# Designing a minibinder against protocadherin-15

A histidine sits on a strand of the cadherin domain studied here, a polar ring among valines and isoleucines. The domain belongs to human protocadherin-15, and the binder facing it is a helical protein of 68 residues. All structures and binding outcomes here are model predictions and should not be read as experimental findings.

Target sequence: PATIVAIDEESRNGTILVDNMLIKGTAGGPDPTIELSLKDNVDYWVLMDPVKQMLFLNSTGRVLDRDPPMNIHSIVVQVQCINKKVGTIIYHEVRIVVRDRNDNSPTF

Starting binder: HHQQQGGEEEAALAAQMAELEADYREVEPYLSEEERQDYREAQRRPTVQMIFYLNFLFAMVRAERAAQ

Predicted complex (target, then binder):
């Protein structure tokens, strides 16, 4: 199953999507036990700090906009975790649902 | 439009927790007592962070077992 996170359109660059994924293990630093990365990260809307296990919005130089022509209602990425001890690879889908911030029309 | 976010988000989180039940039942015998407590607490008060944690935890345990 996917993890679903809701944010408002026009959210600021650096808006925290997931503050800490709490994945068992240490990513980054001098002796990591896991490797974390993002896959299917279209247009790089999501950034990850693997040490903090944080996901956050990348809207540098642009505005996340639900309305045409951008028309982004959701952002879907895969978090890949490689367990270095066992050698297994785990993918987890994160769906970011973009809410309408304007009062012009409701978000469904 | 955004004035009633709490109830809808809470219901969505509960639904996501319900989707984890089958996975939990499969991996529960291989979890630590702390990890079982994490699941029980998430059942009572789910958060995005806890759902993320549990998904990865259960997937890792399942993958580790398949590799044996």
């Amino acid at each position: 199953p996917a993890t679903i996170v809701a944010i408002d359109e026009e959210s600021r660059n650096g808006t925290i999507l997931v503050d800490n994924m709490l994945i068992k293990g240490t990513a980054g630093g001098p002796d990591p036990t896991i490797e974390l990365s993002l896959k299917d990260n279209v247009d790089y809307w999501v950034l990850m700090d693997p040490v903090k296990q944080m996901l956050f919005l990348n809207s540098t130089g642009r505005v996340l906009d639900r309305d045409p022509p951008m028309n982004i209602h959701s952002i879907v990425v895969q978090v890949q975790c490689i367990n270095k001890k066992v050698g297994t690879i785990i993918y987890h889908e994160v769906r970011i649902v973009v809410r309408d911030r304007n009062d012009n029309s409701p978000t469904f | 439009h955004h004035q009633q976010q709490g109830g809808e988000e809470e219901a969505a989180l509960a639904a996501q927790m319900a989707e984890l039940e089958a996975d939990y039942r499969e991996v529960e015998p291989y979890l630590s007592e702390e990890e079982r407590q994490d699941y029980r607490e998430a059942q009572r008060r789910p958060t995005v962070q806890m759902i993320f944690y549990l998904n990865f935890l259960f997937a890792m345990v399942r993958a580790e077992r398949a590799a044996q």

That histidine is the target's H92. Binder helix 3 lies across it and the nearby hydrophobic residues, helix 1 reaches the target's P1, I4 and R99, and helix 2 forms a salt bridge with the target's K24. Each mutant is made from the current lead, the best design so far, and compared with it. The starting binder is the first lead.

## F56K

How does F56K affect this binder? It is predicted to underperform the current lead by a wide margin.

F56, on helix 3, rests against the target's I23, V79, C81, I90 and H92. With lysine there, no reliable binding pose emerges. Burying a charge against this largely nonpolar patch probably costs too much.

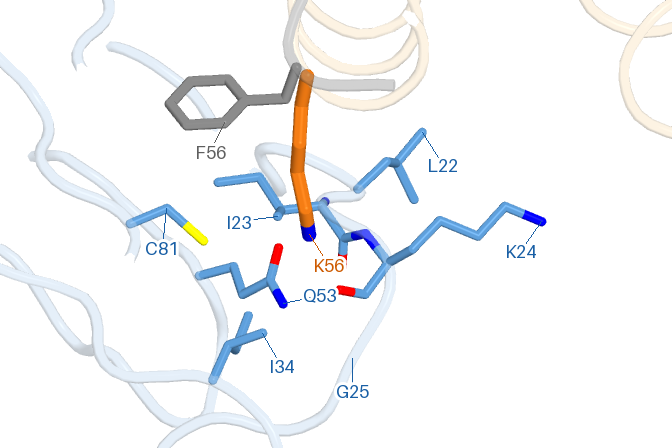
F56K laid onto the earlier design's pose near target I23, K24 and C81, with the old side chain gray, the new one orange and target residues blue. Only one of the repeated predictions is pictured each time, with dashes for its possible hydrogen bonds; only those that persist from model to model count as bonds in the text.

## E19Q and F56S

If the E19Q and F56S double mutant were built, would it beat the current lead? Probably not; it is predicted to fall far short.

E19Q removes a charge from helix 1 where it touches the target's P1, while F56S replaces the ring with a small polar group. The complex becomes uncertain. Lost hydrophobic contact at position 56 is a plausible cause, although the two substitutions cannot be separated.

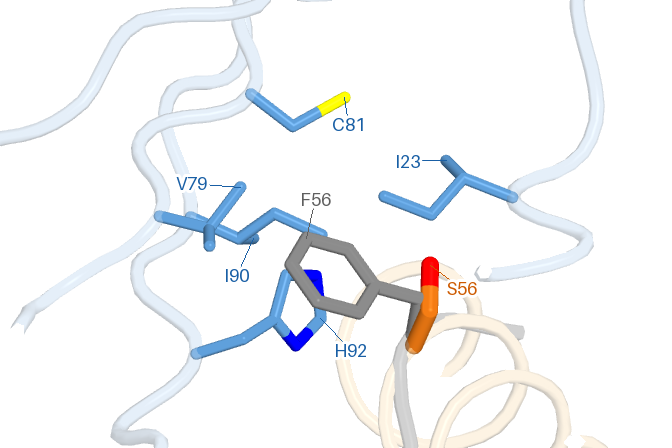
F56S beside target I23, V79, C81, I90 and H92.

## D23H

Does D23H leave binding intact? Yes, predicted binding is essentially untouched.

The binder's D23, on helix 1, only grazes the target's P1. Histidine settles against that proline, but the closer contact brings no clear benefit, so the aspartate stays.

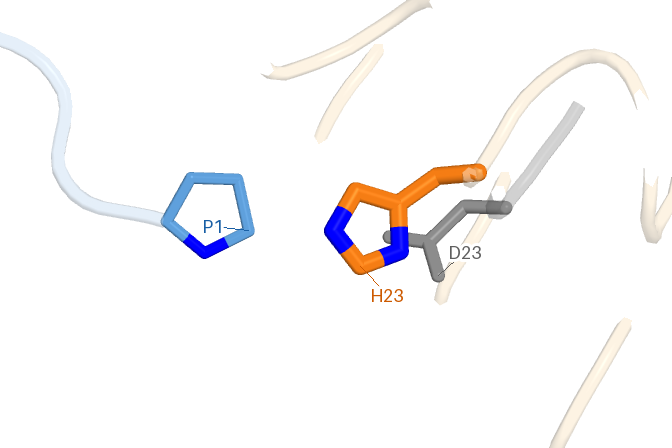
D23H next to target P1.

## Q5N

Does the Q5N mutant bind less well than the current lead? No, it is expected to bind about as well.

Q5, on helix 1, leans on the target's R99. Asparagine, one carbon shorter, hardly reaches it, and the binder's F52 also loses contact with the target's V79. Neither change seems to matter much, and the lead is unchanged.

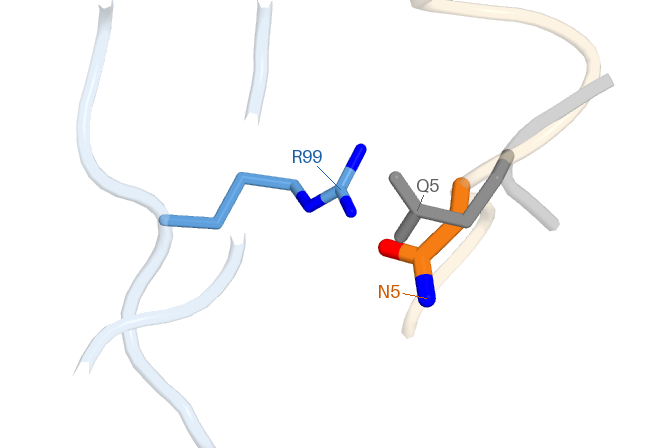
Q5N next to target R99.

## H1W

Is H1W an upgrade? No, the prediction makes it more of a sidegrade.

Position 1 lies in the loop at the binder's N-terminus, where neither histidine nor tryptophan holds a lasting contact with the target. With nothing to rest against, the larger ring presumably has little to offer. It is not carried forward.

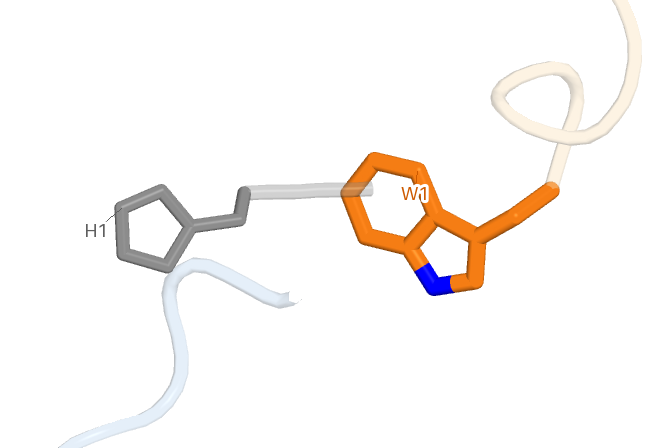
H1W, with the old binder laid onto the new pose and no target residue close enough to be drawn.

## F52W

Is the F52W mutant better than the current lead, worse, or the same? Much worse, in predicted binding.

F52, on helix 3, nestles among the target's T3, V18, M21, L55, V79, H92 and V94. Tryptophan leaves the binder without a convincing placement. It is also aromatic, but its double ring is probably too big for so enclosed a pocket.

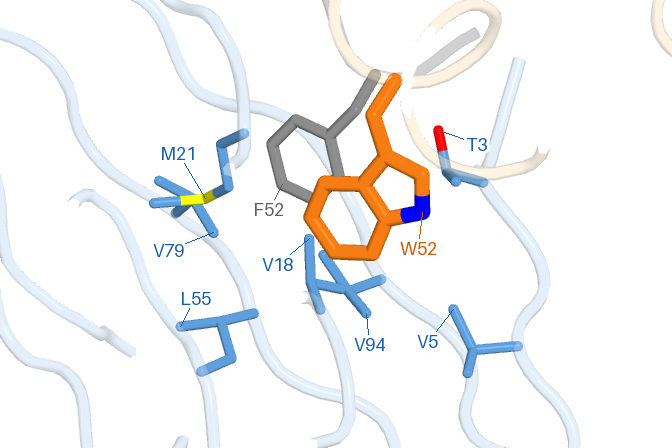
F52W among target T3, V18, M21, L55, V79 and V94.

## V48A

How does V48A compare with the current lead? Its predicted binding is weaker.

V48, one turn before F52 on helix 3, just brushes the target's T3, I4, V5 and V18. Trimming it to alanine leaves the pose in doubt. Such light contacts hardly explain the loss, though valine may help shield the edge of the hydrophobic patch from water.

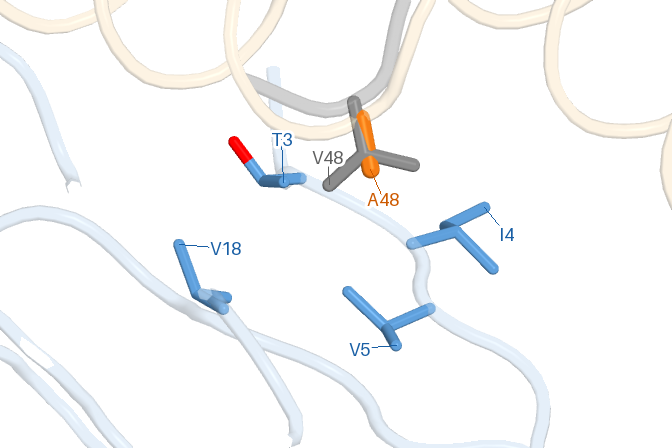
V48A beside target T3, I4, V5 and V18.

## L20K and F52W

Would a mutant carrying L20K and F52W beat the current lead? Probably not; it is expected to trail badly.

The binder's L20, on helix 1, makes only glancing contact with the target's P1. Placing a lysine there while enlarging the ring at position 52 yields no dependable complex. F52W alone already causes a large predicted loss, so this says little about L20K beyond its failure to compensate.

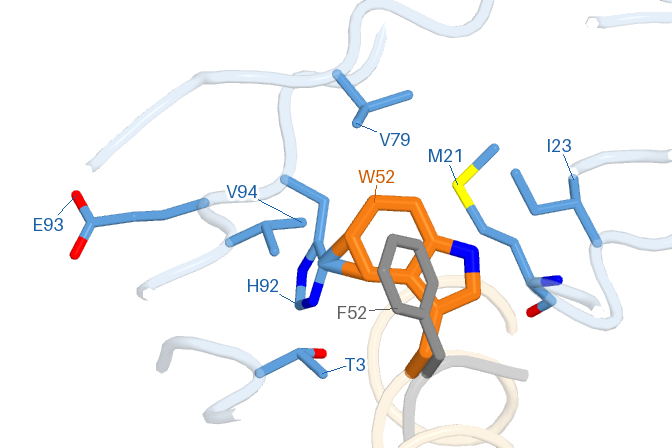
F52W near target T3, M21, I23, V79, H92 and V94.

## E19L and Y53Q

Do E19L and Y53Q together leave binding intact? No, they are predicted to impair it.

E19L puts a nonpolar side chain on helix 1 where glutamate meets the target's P1. Y53Q removes a helix 3 ring that lies against the target's L22 and K24. The resulting pose is unresolved. Tyrosine may suit the hydrocarbon parts of leucine and lysine better than glutamine does, but either substitution could be responsible.

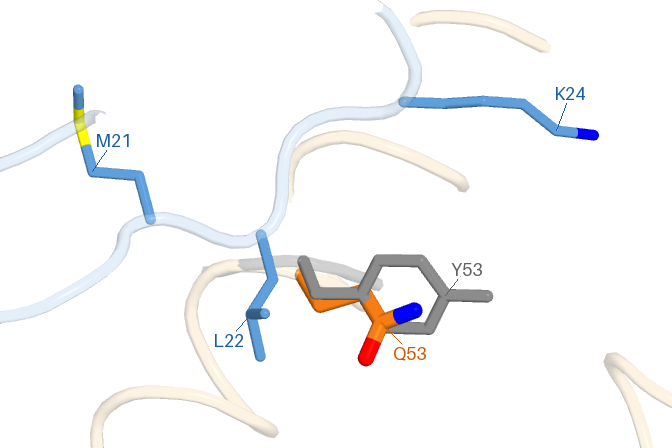
Y53Q beside target M21, L22 and K24.

## V48F

Does the V48F mutant bind less well than the current lead? Yes, far less well according to the prediction.

Phenylalanine might seem able to strengthen valine's faint contacts with the target's T3, I4, V5 and V18, yet the binder finds no clear seat. Taken with V48A, this suggests a shallow space that valine fits, alanine underfills and a ring overcrowds.

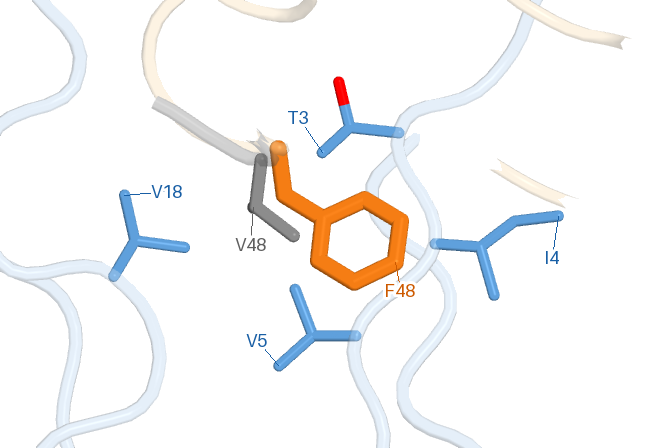
V48F beside target T3, I4, V5 and V18.

## Q16S and N55M

Is the combination of Q16S and N55M an upgrade? No, it is a large predicted downgrade.

Q16, on helix 1, touches the target's I4 and hydrogen-bonds to its backbone, while N55, on helix 3, rests on the target's H92. The mutant has no trustworthy pose. Serine may be too short to make that hydrogen bond, or methionine too long beside the histidine; the pair does not tell us which.

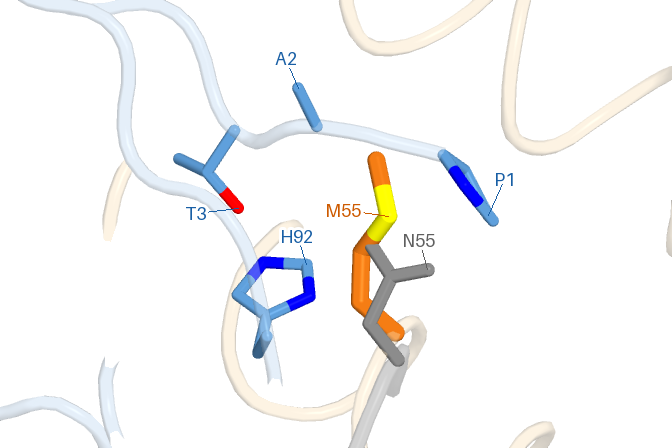
N55M near target P1, A2, T3 and H92.

## A59L

Is the A59L mutant better, worse, or the same for binding? Better, as modelled.

A59, on helix 3, touches only the target's I90. Leucine keeps that contact and extends to H92. The binder's A63 also comes to rest on I90, although F52 loses touch with the target's L55. The larger nonpolar side chain probably covers surface that alanine leaves open. This mutant becomes the current lead.

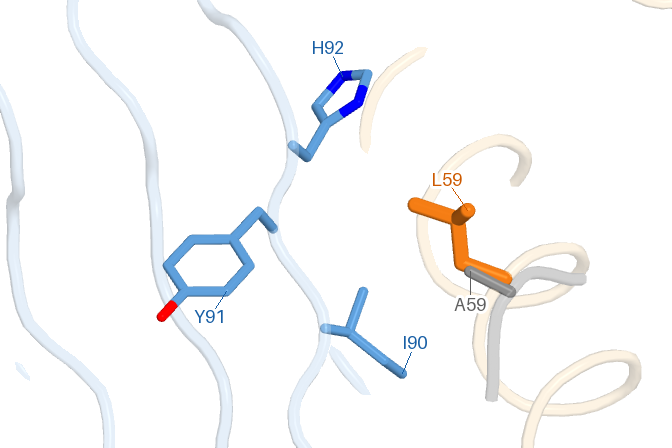
A59L beside target I90, Y91 and H92.

## F52Y

How does F52Y affect the lead that now carries L59? It is predicted to weaken binding sharply.

Here F52 contacts the target's T3, M21, V18, H92 and V94. Tyrosine adds only a hydroxyl, yet the binding pose becomes unreliable. As with tryptophan, the pocket seems to resist a larger ring bearing a polar group, which may find neither room nor a hydrogen-bond partner.

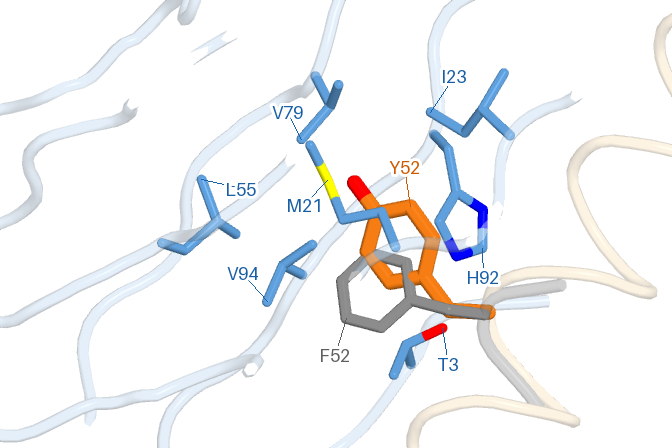
F52Y among target T3, M21, I23, L55, V79, H92 and V94.

## L59D

If the L59D mutant were built, would it beat the current lead? Probably not; its computed binding is far weaker.

Leucine sits against the target's I90 and H92, whereas aspartate merely skims I90, Y91 and H92. The two side chains branch similarly, so the likely problem is chemical: a carboxylate prefers water and is a poor cover for isoleucine. L59 stays.

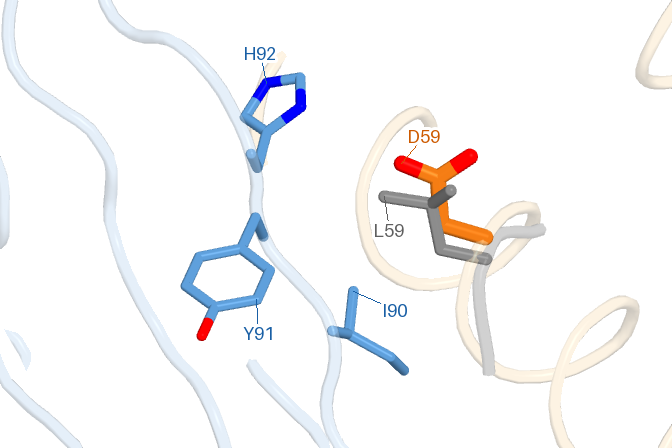
L59D beside target I90, Y91 and H92.

## Q5H

Does Q5H leave binding intact? Yes, and it is predicted to improve it.

In this lead, Q5 on helix 1 is only just in reach of the target's R99 and D103. Histidine keeps a faint contact with R99 alone, and the binder's F52 loses contact with the target's V18. These contacts do not explain the gain. The mutant, carrying H5 and L59, becomes the current lead.

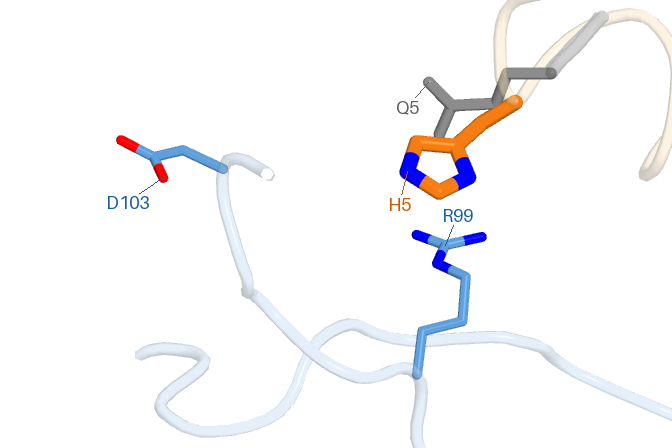
Q5H near target R99 and D103.

## V48A

With H5 and L59 in place, does the V48A mutant bind less well than the current lead? Yes, and the predicted loss is large.

Valine lightly touches the target's T3, I4, V5, L17 and V18. Alanine stays near the first three but no longer reaches L17 or V18. This fits the idea that valine closes off a hydrophobic edge, and shows why light contacts deserve attention. V48 is retained.

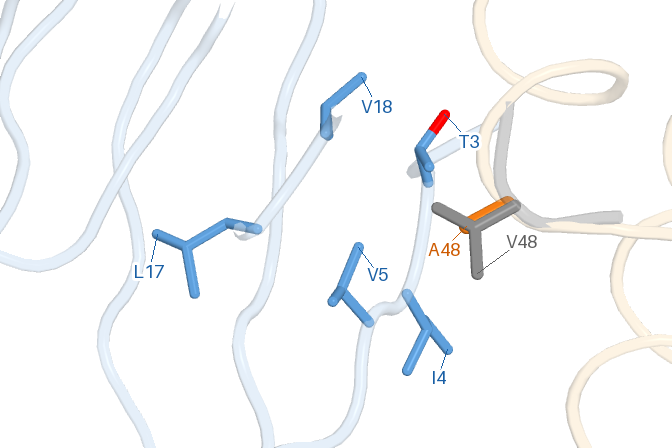
V48A near target T3, I4, V5, L17 and V18.

## D23E and F56V

Is the pairing of D23E and F56V an upgrade? Yes, it is a predicted upgrade.

On helix 1, the longer glutamate rests on the target's P1, which aspartate only grazes. On helix 3, valine keeps the target's C81 and H92 but gives up I23, V79 and I90. Elsewhere, the binder's E34 and D38 replace E35 in salt bridges to the target's K24, H5 settles onto R99, and the binder's Q49 and Y53 leave the target's L22.

The smaller valine may let the binder reseat, but neither substitution is tested alone, so the credit belongs to the pair. Set beside the lysine and serine mutants, this suggests that position 56 needs nonpolar character more than a ring. Both substitutions are kept.

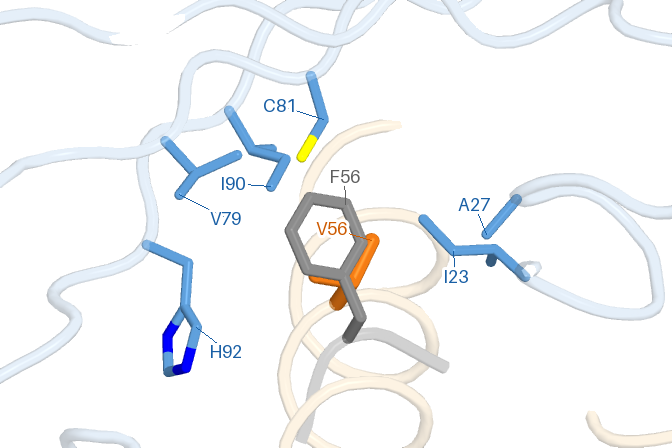
F56V near target I23, V79, C81, I90 and H92.

## The resulting design

The best design overall carries Q5H, D23E, F56V and A59L. It is predicted to bind far better than the starting binder, with a confidently modelled interface.

Final binder: HHQQHGGEEEAALAAQMAELEAEYREVEPYLSEEERQDYREAQRRPTVQMIFYLNVLFLMVRAERAAQ

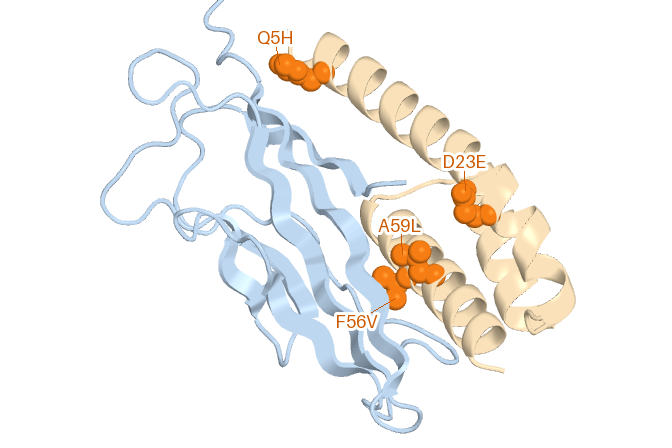
The whole final complex, with the target pale blue, the binder pale orange and side chains that differ from the start as orange spheres.

## What this target wants

The predictions favor a closely fitted nonpolar face on helix 3. That means phenylalanine at binder position 52, among the target's T3, M21, V79, H92 and V94, and valine at 48, against the target's V5 and V18. They also favor leucine at 59, over the target's I90 and H92, and a hydrophobic residue at 56, where valine works alongside E23. The binder's M60, never varied, extends this face to the target's I34, C81, T88 and I90.

Around that core, the favored design has polar contacts, mostly untested individually. The binder's Q16 and Q49 hydrogen-bond to the backbone of the target's I4 and N20, respectively, and E64 to the target's N83. The binder's E34 and D38 pair with the target's K24, against which Y53 also lies, while N55 rests on H92. Histidine is preferred at binder position 5, for unclear reasons.

The predictions argue against tryptophan or tyrosine at binder position 52, alanine or phenylalanine at 48, lysine and probably serine at 56, and aspartate at 59. Across this core they favor nonpolar side chains sized to the space available.